# Mutational analysis of an antibody Fv designed against ribosomal protein bL12

The target is large ribosomal subunit protein bL12: MAKLSQDDLLAQFEEMTLIELSEFVKAFEEKFDVTAAAAVAVAGPAAGGAPAEAEAEQDEFDVILTGAGEKKIQVIKVVRELTSLGLKEAKDLVDGTPKPVLEKVAKEAAEKAAESLKAAGASVEVK

The starting Fv, with each chain numbered sequentially, is: VH: QITLKESGPTLVKPTQTLTLTCTFSGFSLAEDIGGKSWIRQPPGKALEWLASIFFADKKVYNPSLKSRLTVTKDTSKNQVVLTMTNMDPVDTATYYCARQKDGGAEYWGQGTLVTVSS VL: DIQMTQSPSSLSTSVGDRVTITCRASQDVDDELAWYQQKPGKAPKLLIYDADSLQSGVASRFSGSGSGTDFTFTISSLQPEDVATYFCQQSVRGPWTFGQGTKLEIK

Folding the sequences together gives this model.
Amino acid sequence: MAKLSQDDLLAQFEEMTLIELSEFVKAFEEKFDVTAAAAVAVAGPAAGGAPAEAEAEQDEFDVILTGAGEKKIQVIKVVRELTSLGLKEAKDLVDGTPKPVLEKVAKEAAEKAAESLKAAGASVEVK
Amino acid sequence: QITLKESGPTLVKPTQTLTLTCTFSGFSLAEDIGGKSWIRQPPGKALEWLASIFFADKKVYNPSLKSRLTVTKDTSKNQVVLTMTNMDPVDTATYYCARQKDGGAEYWGQGTLVTVSS
Amino acid sequence: DIQMTQSPSSLSTSVGDRVTITCRASQDVDDELAWYQQKPGKAPKLLIYDADSLQSGVASRFSGSGSGTDFTFTISSLQPEDVATYFCQQSVRGPWTFGQGTKLEIK
């Protein structure tokens, strides 16, 4: 809710000097561990070192049920609504945590699913 | 107010492909986790479940019909679409879409009668 | 597949009478059983879910009981507006299957 729109952010950048913008881009790169320059410069030195940053924006996520909490029956119902699982399979999944409920889904879908499971009382990880 | 409405042809010739659309009002398919189902009822006969599509686009089909069925979801149009190939007169039925809750179909469309004849 | 068998197939009785309909599953469905009312030309209406839970907005004269394979649906005092076909449905696993229905009429 307190996020600035893209247009608002761009308007602020238009008021910056080139030096200020360059310093902002540098700080942005350091904060988020990315580079605005061509990937070639980063790929060269990072190929043998700690190569985690090139894939920072993940487009598929898993929703992992890590615990059912005190309201197991309610969690089972949400699992069945999210999946095609029958009652026995859903009970087994919830009893056997940690277990994936959804695999390789879009970020928005993963977040909504996690929200629904947490509202039912579950512990959930999105990764 | 939640409503479901089936749309599509009411008369189909044998061998043709049937396409039915369910349009949802009163909630967003992108945010609703409940399963969405297609169910048919031949005149005077029991209901038969055809297919369901779940939140993350997981699709489940009645095994006796799965080679003929395709279900898809378009969240931008708030629609679920059923396609059934190679229609035959025995497929004459009222076709319903439904939204599932806790193992029961809480909301149903009004249904659309599809007649398959020469 | 789990077969659902209803009894009786039809029933004719008087306003105010108690109506009992049974549903038998060919395999254990736990309490994952729903009851529907369907009037001619209309979509089914959910009355009971989880064998004995009354759906919101449904009259209290409707009730359900049972678990496992044997289930009972009851109308405590039949009203004229209850003329319909009633059927059960299991939801424990796919393919989800429905009973053949019980046609209820008033004498």
């Amino acid at each position: 809710m307190a996020k600035l729109s893209q247009d608002d952010l761009l308007a602020q950048f238009e008021e910056m000097t080139l030096i200020e913008l360059s310093e902002f881009v540098k700080a942005f790169e350091e904060k988020f561990d990315v580079t605005a320059a061509a990937a070639v410069a980063v790929a060269g030195p990072a190929a043998g070192g700690a190569p985690a940053e090139a894939e920072a924006e993940q487009d598929e996520f898993d929703v992992i049920l890590t615990g059912a909490g005190e309201k197991k029956i309610q969690v089972i119902k949400v699992v069945r609504e999210l999946t095609s699982l029958g009652l026995k399979e859903a009970k087994d999944l919830v009893d056997g945590t940690p277990k994936p409920v959804l695999e390789k889904v879009a970020k928005e879908a993963a977040e909504k699913a996690a929200e629904s499971l947490k509202a039912a009382g579950a512990s959930v990880e999105v990764k | 107010q939640i409503t479901l409405k089936e749309s599509g042809p009411t008369l189909v010739k044998p061998t043709q492909t049937l396409t039915l659309t369910c349009t949802f009002s009163g909630f967003s398919l992108a945010e609703d986790i409940g399963g969405k189902s297609w169910i048919r009822q031949p005149p005077g006969k029991a209901l038969e479940w055809l297919a369901s599509i779940f939140f993350a686009d997981k699709k489940v089909y009645n095994p006796s019909l799965k080679s003929r069925l395709t279900v898809t979801k378009d969240t931008s149009k708030n629609q679920v679409v059923l396609t059934m190939t190679n229609m035959d007169p025995v497929d004459t039925a009222t076709y319903y879409c439904a939204r599932q809750k806790d193992g029961g179909a809480e909301y149903w469309g009004q249904g659309t009668l599809v007649t398959v004849s020469s | 597949d789990i077969q659902m068998t209803q009894s009786p197939s039809s029933l004719s009785t008087s306003v105010g009478d108690r109506v009992t309909i049974t549903c038998r599953a060919s395999q254990d469905v736990d309490d994952e059983l729903a009851w529907y009312q369907q009037k001619p030309g209309k979509a089914p209406k959910l009355l009971i879910y989880d064998a004995d839970s009354l759906q919101s907005g449904v009259a209290s004269r409707f009730s359900g009981s049972g678990s496992g394979t044997d289930f009972t649906f009851t109308i405590s005092s039949l009203q004229p507006e209850d003329v319909a076909t009633y059927f059960c449905q299991q939801s424990v696993r796919g393919p989800w299957t429905f009973g053949q229905g019980t046609k209820l009429e008033i004498k």

All complexes described here are computed models, and the binding outcomes drawn from them are predictions, not measurements.

## Candidate 1

Heavy p.Ile33Lys and p.Gly35Arg, both in CDR-H1, together rank far worse than the starting design, which serves as the first template. Heavy Ile33 originally rests against target Glu81 and Leu82, while heavy Gly35 grazes Glu81. The mutant cannot be placed reliably. Although the nearby glutamate might attract positive charges, two long cations probably cost more in crowding and lost nonpolar contact.

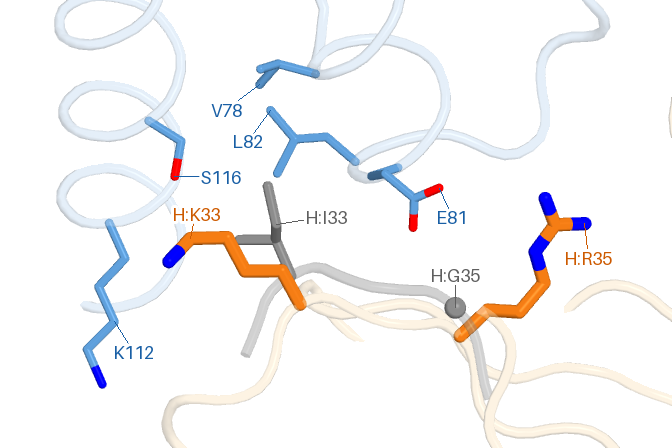
Heavy p.Ile33Lys and p.Gly35Arg near target Glu81 and Leu82, with old side chains gray, new ones orange and target residues blue. In every panel, a dashed line is a polar contact in that particular model; the description keeps to bonds found in a majority of the models.

## Candidate 2

Heavy p.Phe54Val with light p.Asp30Asn and p.Ser91Thr scores about level with the template, which is kept. In CDR-H2, valine covers target Leu82, Thr83 and Ser84 as phenylalanine does, suggesting that a smaller nonpolar group can serve. Light Thr91 preserves a backbone hydrogen bond to target Arg80. Light Asn30 gives up a salt bridge to target Lys91, perhaps offset by a new one between heavy Asp102 and target Lys77.

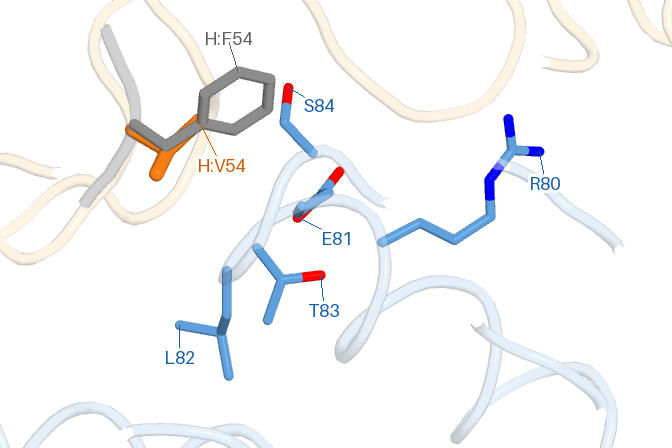
Heavy p.Phe54Val beside target Leu82, Thr83 and Ser84.

## Candidate 3

The combination of heavy p.Gly35Asp, heavy p.Asp102Leu and light p.Arg93Ala is predicted to bind worse. Leucine in CDR-H3 removes a negative charge close to target Glu81 but makes little contact itself. Neither heavy Asp35 nor light Ala93 engages the target steadily. The new aspartate may reintroduce repulsion near Glu81, though its effect is not isolated.

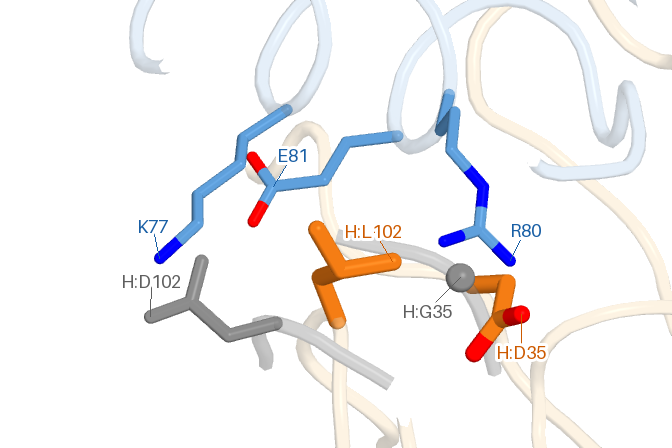
Heavy p.Asp102Leu and p.Gly35Asp with target Lys77, Arg80 and Glu81.

## Candidate 4

With heavy p.Glu31Ser and p.Phe54Arg, the design scores below the template. The original glutamate lies against target Lys112, and the phenylalanine against target Leu82 through Ser84. No dependable pose emerges for the mutant, so it is only an inference that a charged arginine suits this uncharged patch poorly.

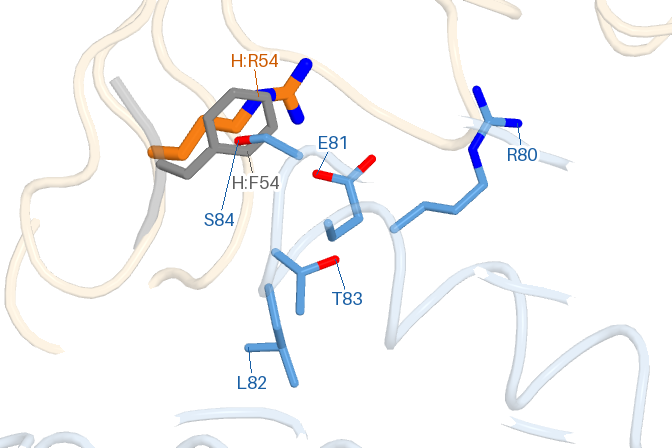
Heavy p.Phe54Arg with target Arg80 through Ser84.

## Candidate 5

Heavy p.Glu31Val, light p.Asp30Phe and light p.Val92Trp jointly rank worse. In the template, light Asp30 and Val92 both touch target Leu87, and the Val92 backbone hydrogen-bonds to target Arg80 and Leu87. The mutant's placement is uncertain. Tryptophan may crowd this close backbone approach, while the other mutations remove acids beside target Lys112 and Lys91.

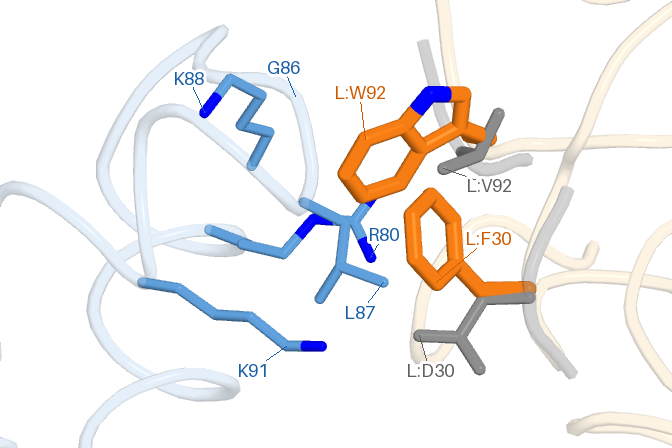
Light p.Val92Trp and p.Asp30Phe, laid onto the template's pose, near target Arg80, Leu87 and Lys91.

## Candidate 6

Heavy p.Lys58Gln is predicted to bind far better and becomes the template. The CDR-H2 lysine leans on target Ser84, whereas glutamine hydrogen-bonds to the backbone of target Leu82. A neutral amide is plausibly easier to bury against the main chain than a charged amine. The gain comes despite looser contact between heavy Glu31 and target Lys112.

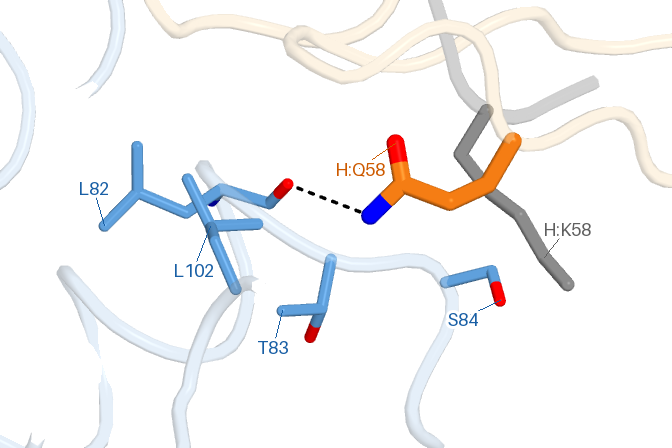
Heavy p.Lys58Gln among target Leu82, Thr83, Ser84 and Leu102.

## Candidate 7

Heavy p.Ala56Ile scores far below the new template. Either side chain contacts target Leu102, but with isoleucine the bond from heavy Gln58 to target Leu82 disappears. The branched group gains no new partner and probably pushes CDR-H2 out of position.

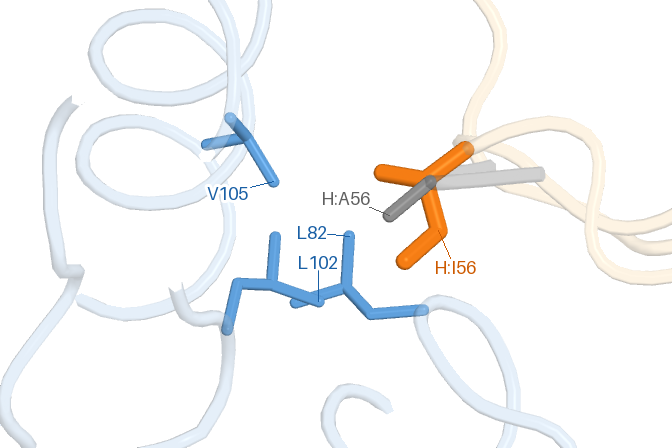
Heavy p.Ala56Ile facing target Leu82, Leu102 and Val105.

## Candidate 8

Together, heavy p.Phe54His, p.Phe55Tyr and p.Gln58Ser rank far worse. Histidine adds hydrogen bonds to the backbone of target Glu81 and Thr83, and tyrosine keeps the contacts with target Leu82, Ala109 and Lys112. The shorter serine bonds to target Ser84 instead of Leu82, and light Val92 loses its bond to target Arg80. The added hydrogen bonds apparently fail to repay these losses, though no single mutation can be blamed.

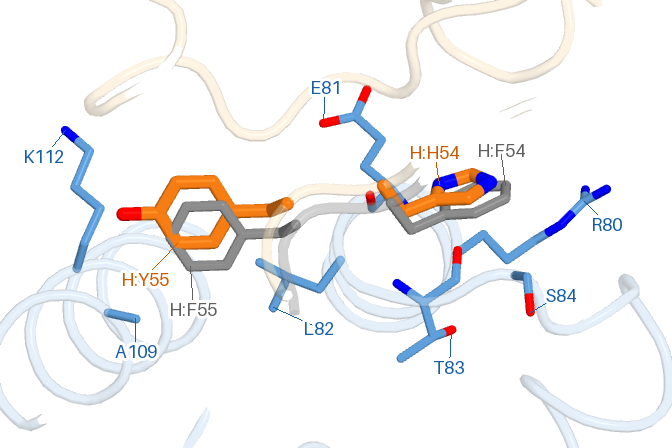
Heavy p.Phe55Tyr and p.Phe54His with target Glu81 through Ser84, Ala109 and Lys112.

## Candidate 9

A design carrying heavy p.Glu31Tyr, p.Ile33Asn and p.Phe55Tyr is predicted to bind far worse. The new residues hydrogen-bond to target Glu108, Ser116 and the Ala109 backbone, respectively. However, heavy position 33 no longer packs against target Glu81, and heavy Ala56 leaves target Leu102. Polar groups must shed water to enter an interface, which may be costly around target Leu82.

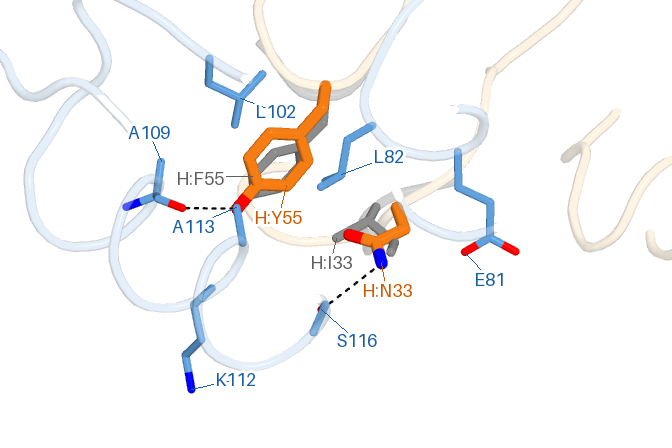
Heavy p.Phe55Tyr and p.Ile33Asn near target Leu82, Ala109 and Ser116.

## Candidate 10

Pairing heavy p.Val60Tyr with light p.Asp50Ser gives a candidate that scores below the template. Tyrosine hydrogen-bonds to target Ser84, which valine only brushes, but serine in CDR-L2 forfeits the salt bridge to target Lys77. Light Ser91 and Val92 also lose their backbone bonds to target Arg80. These light-chain losses seem to outweigh the gains, which include a bridge from heavy Arg99 to target Glu81.

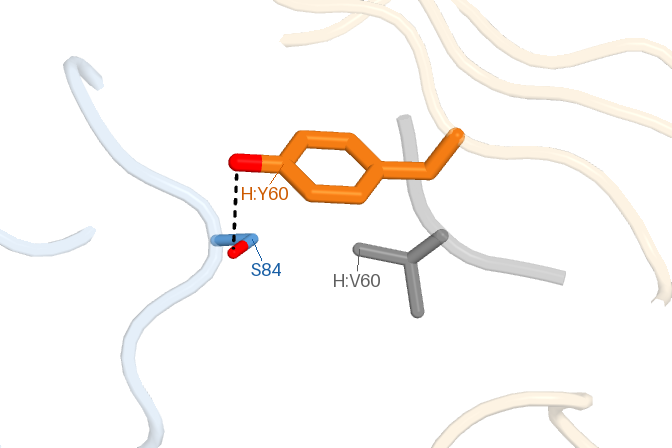
Heavy p.Val60Tyr beside target Ser84.

## Candidate 11

Heavy p.Asp102Phe with light p.Glu32Asn ranks about the same, so the template stands. Phenylalanine spreads over target Lys77, Arg80 and Glu81, without the former backbone bond to Glu81. In CDR-L1, asparagine replaces a salt bridge to Arg80 with a hydrogen bond. The pose shifts, and light Asp50 switches from target Lys77 to Arg80; gains and losses appear to cancel.

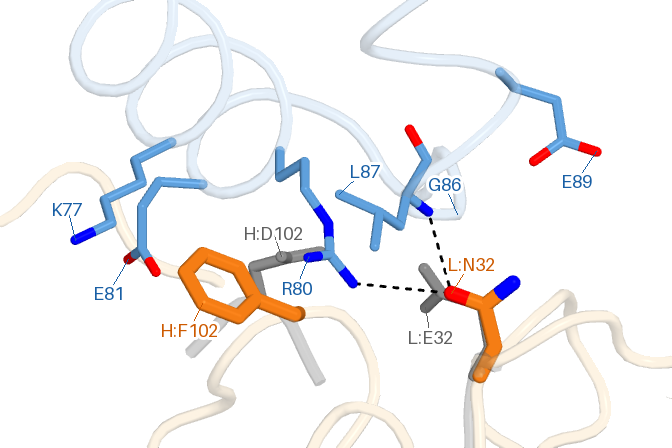
Heavy p.Asp102Phe and light p.Glu32Asn near target Lys77, Arg80 and Leu87, with the old binder laid onto the new pose.

## Candidate 12

Heavy p.Glu31Asp leaves predicted binding essentially unchanged and is not adopted. Both acids only skim target Lys112, so shortening the side chain while keeping its charge probably disturbs little.

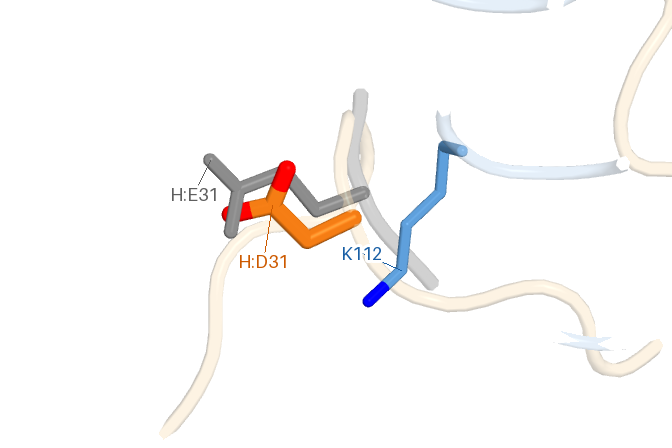
Heavy p.Glu31Asp beside target Lys112.

## Candidate 13

On its own, heavy p.Phe55Met ranks worse. Methionine still reaches target Ala109 and Lys112 but loses Leu82. A broad, rigid ring seems better able than a flexible chain to span these helical residues.

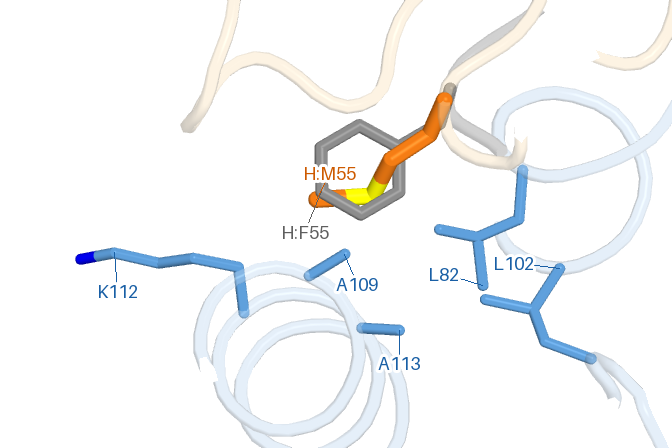
Heavy p.Phe55Met among target Leu82, Ala109 and Lys112.

## Candidate 14

Heavy p.Phe54Glu scores far below the template. Ring packing against target Thr83 and Ser84 gives way to a hydrogen bond with Ser84. Heavy Gln58 loses its bond to target Leu82, and the light-chain contacts rearrange. Alongside the arginine in candidate 4, this suggests that the site disfavors either charge.

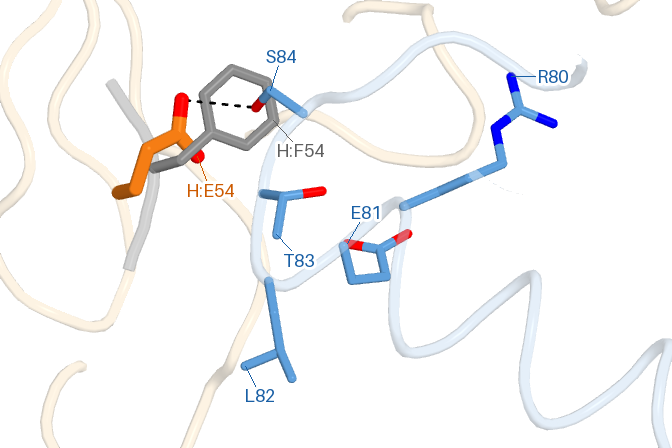
Heavy p.Phe54Glu with target Arg80 through Ser84.

## Candidate 15

Heavy p.Phe54Tyr, heavy p.Asp102Phe and light p.Pro95Ile are together predicted to bind better, and all enter the template. Tyrosine maintains packing against target Thr83 and Ser84, while phenylalanine lies along target Lys77 and Arg80, whose long side chains can support a ring. Light position 95 has no stable contact before or after, so any effect is presumably indirect.

The pose shifts: heavy Ala56 reaches target Val105, and heavy Arg99 pairs with target Glu81. Meanwhile, heavy Gln58 loses its hydrogen bond and light Glu32 its bridge to target Arg80. The improvement cannot be assigned to one mutation.

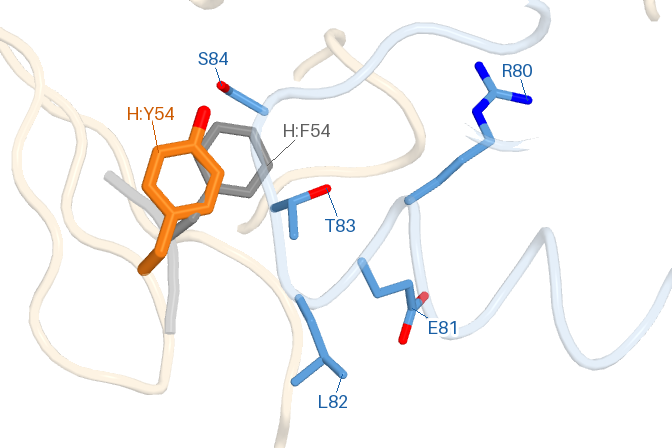
Heavy p.Phe54Tyr beside target Leu82, Thr83 and Ser84.

## Candidate 16

With light p.Glu32Asn and p.Arg93Lys, the design scores above the template and replaces it. In the shifted pose, light Glu32 touches target Gly86 and sits near the like-charged Glu89. Asparagine makes only faint contact but removes that charge, a plausible source of the gain; unlike in candidate 11, there is no salt bridge to sacrifice. Light Lys93 grazes target Ser84 as arginine does, though it may still contribute. Heavy Phe102 also gains a backbone hydrogen bond to target Arg80.

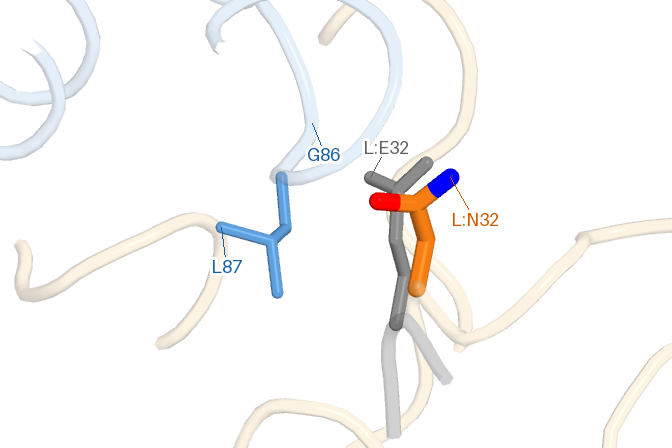
Light p.Glu32Asn near target Gly86 and Leu87.

## Candidate 17

Heavy p.Glu31Asp and p.Val60Ile rank on a par with the template and are not carried forward. Aspartate preserves the salt bridge that glutamate now makes with target Lys112. Isoleucine just reaches target Ser84, apparently too lightly to matter.

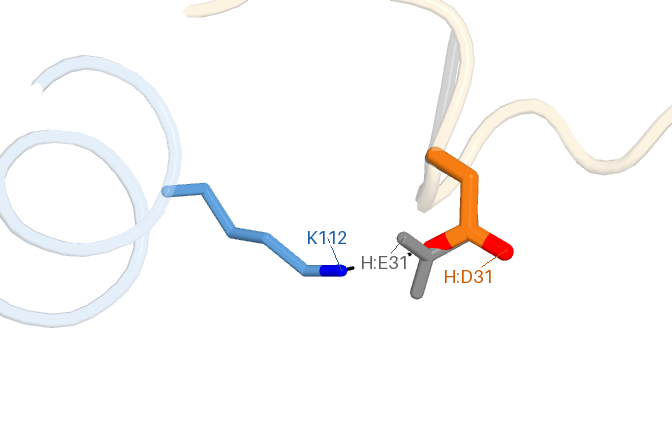
Heavy p.Glu31Asp with target Lys112.

## The final design and what the predictions favor

Candidate 16 is the best design overall: VH: QITLKESGPTLVKPTQTLTLTCTFSGFSLAEDIGGKSWIRQPPGKALEWLASIYFADQKVYNPSLKSRLTVTKDTSKNQVVLTMTNMDPVDTATYYCARQKFGGAEYWGQGTLVTVSS VL: DIQMTQSPSSLSTSVGDRVTITCRASQDVDDNLAWYQQKPGKAPKLLIYDADSLQSGVASRFSGSGSGTDFTFTISSLQPEDVATYFCQQSVKGIWTFGQGTKLEIK

It carries heavy p.Phe54Tyr, p.Lys58Gln and p.Asp102Phe with light p.Glu32Asn, p.Arg93Lys and p.Pro95Ile. It is predicted to bind far better than the starting Fv, through a confidently modelled interface.

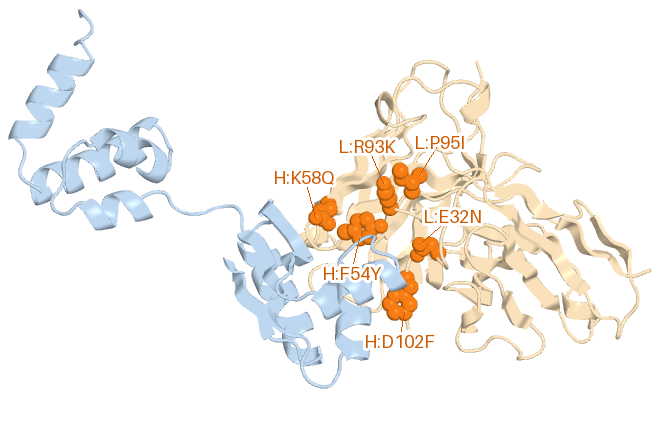
The final complex, with the target pale blue, the binder pale orange and side chains that differ from the start as orange spheres.

The predictions favor a largely nonpolar heavy-chain core: Ile33 against target Leu82, an uncharged residue such as tyrosine at 54 over target Thr83 and Ser84, Phe55 spanning target Leu82, Ala109 and Lys112, and a small Ala56 beside target Leu102 and Val105. Glutamine in place of heavy Lys58 is the only gain isolated to one mutation, although its hydrogen bond does not persist.

Around this core, heavy Glu31, heavy Arg99 and light Asp50 pair with target Lys112, Glu81 and Arg80, respectively, and either acid serves at heavy 31. In the final pose, the favored combination includes an aromatic ring at heavy 102 and a neutral amide at light 32.

The models argue against extra bulk at heavy 56, charge at heavy 54 and loss of the ring at heavy 55. On weaker evidence from combined mutations, they also disfavor polar replacements at heavy 33, charges at heavy 35 and tyrosine at heavy 55. Added hydrogen bonds alone are a poor guide to predicted binding, especially when existing contacts are lost to make them.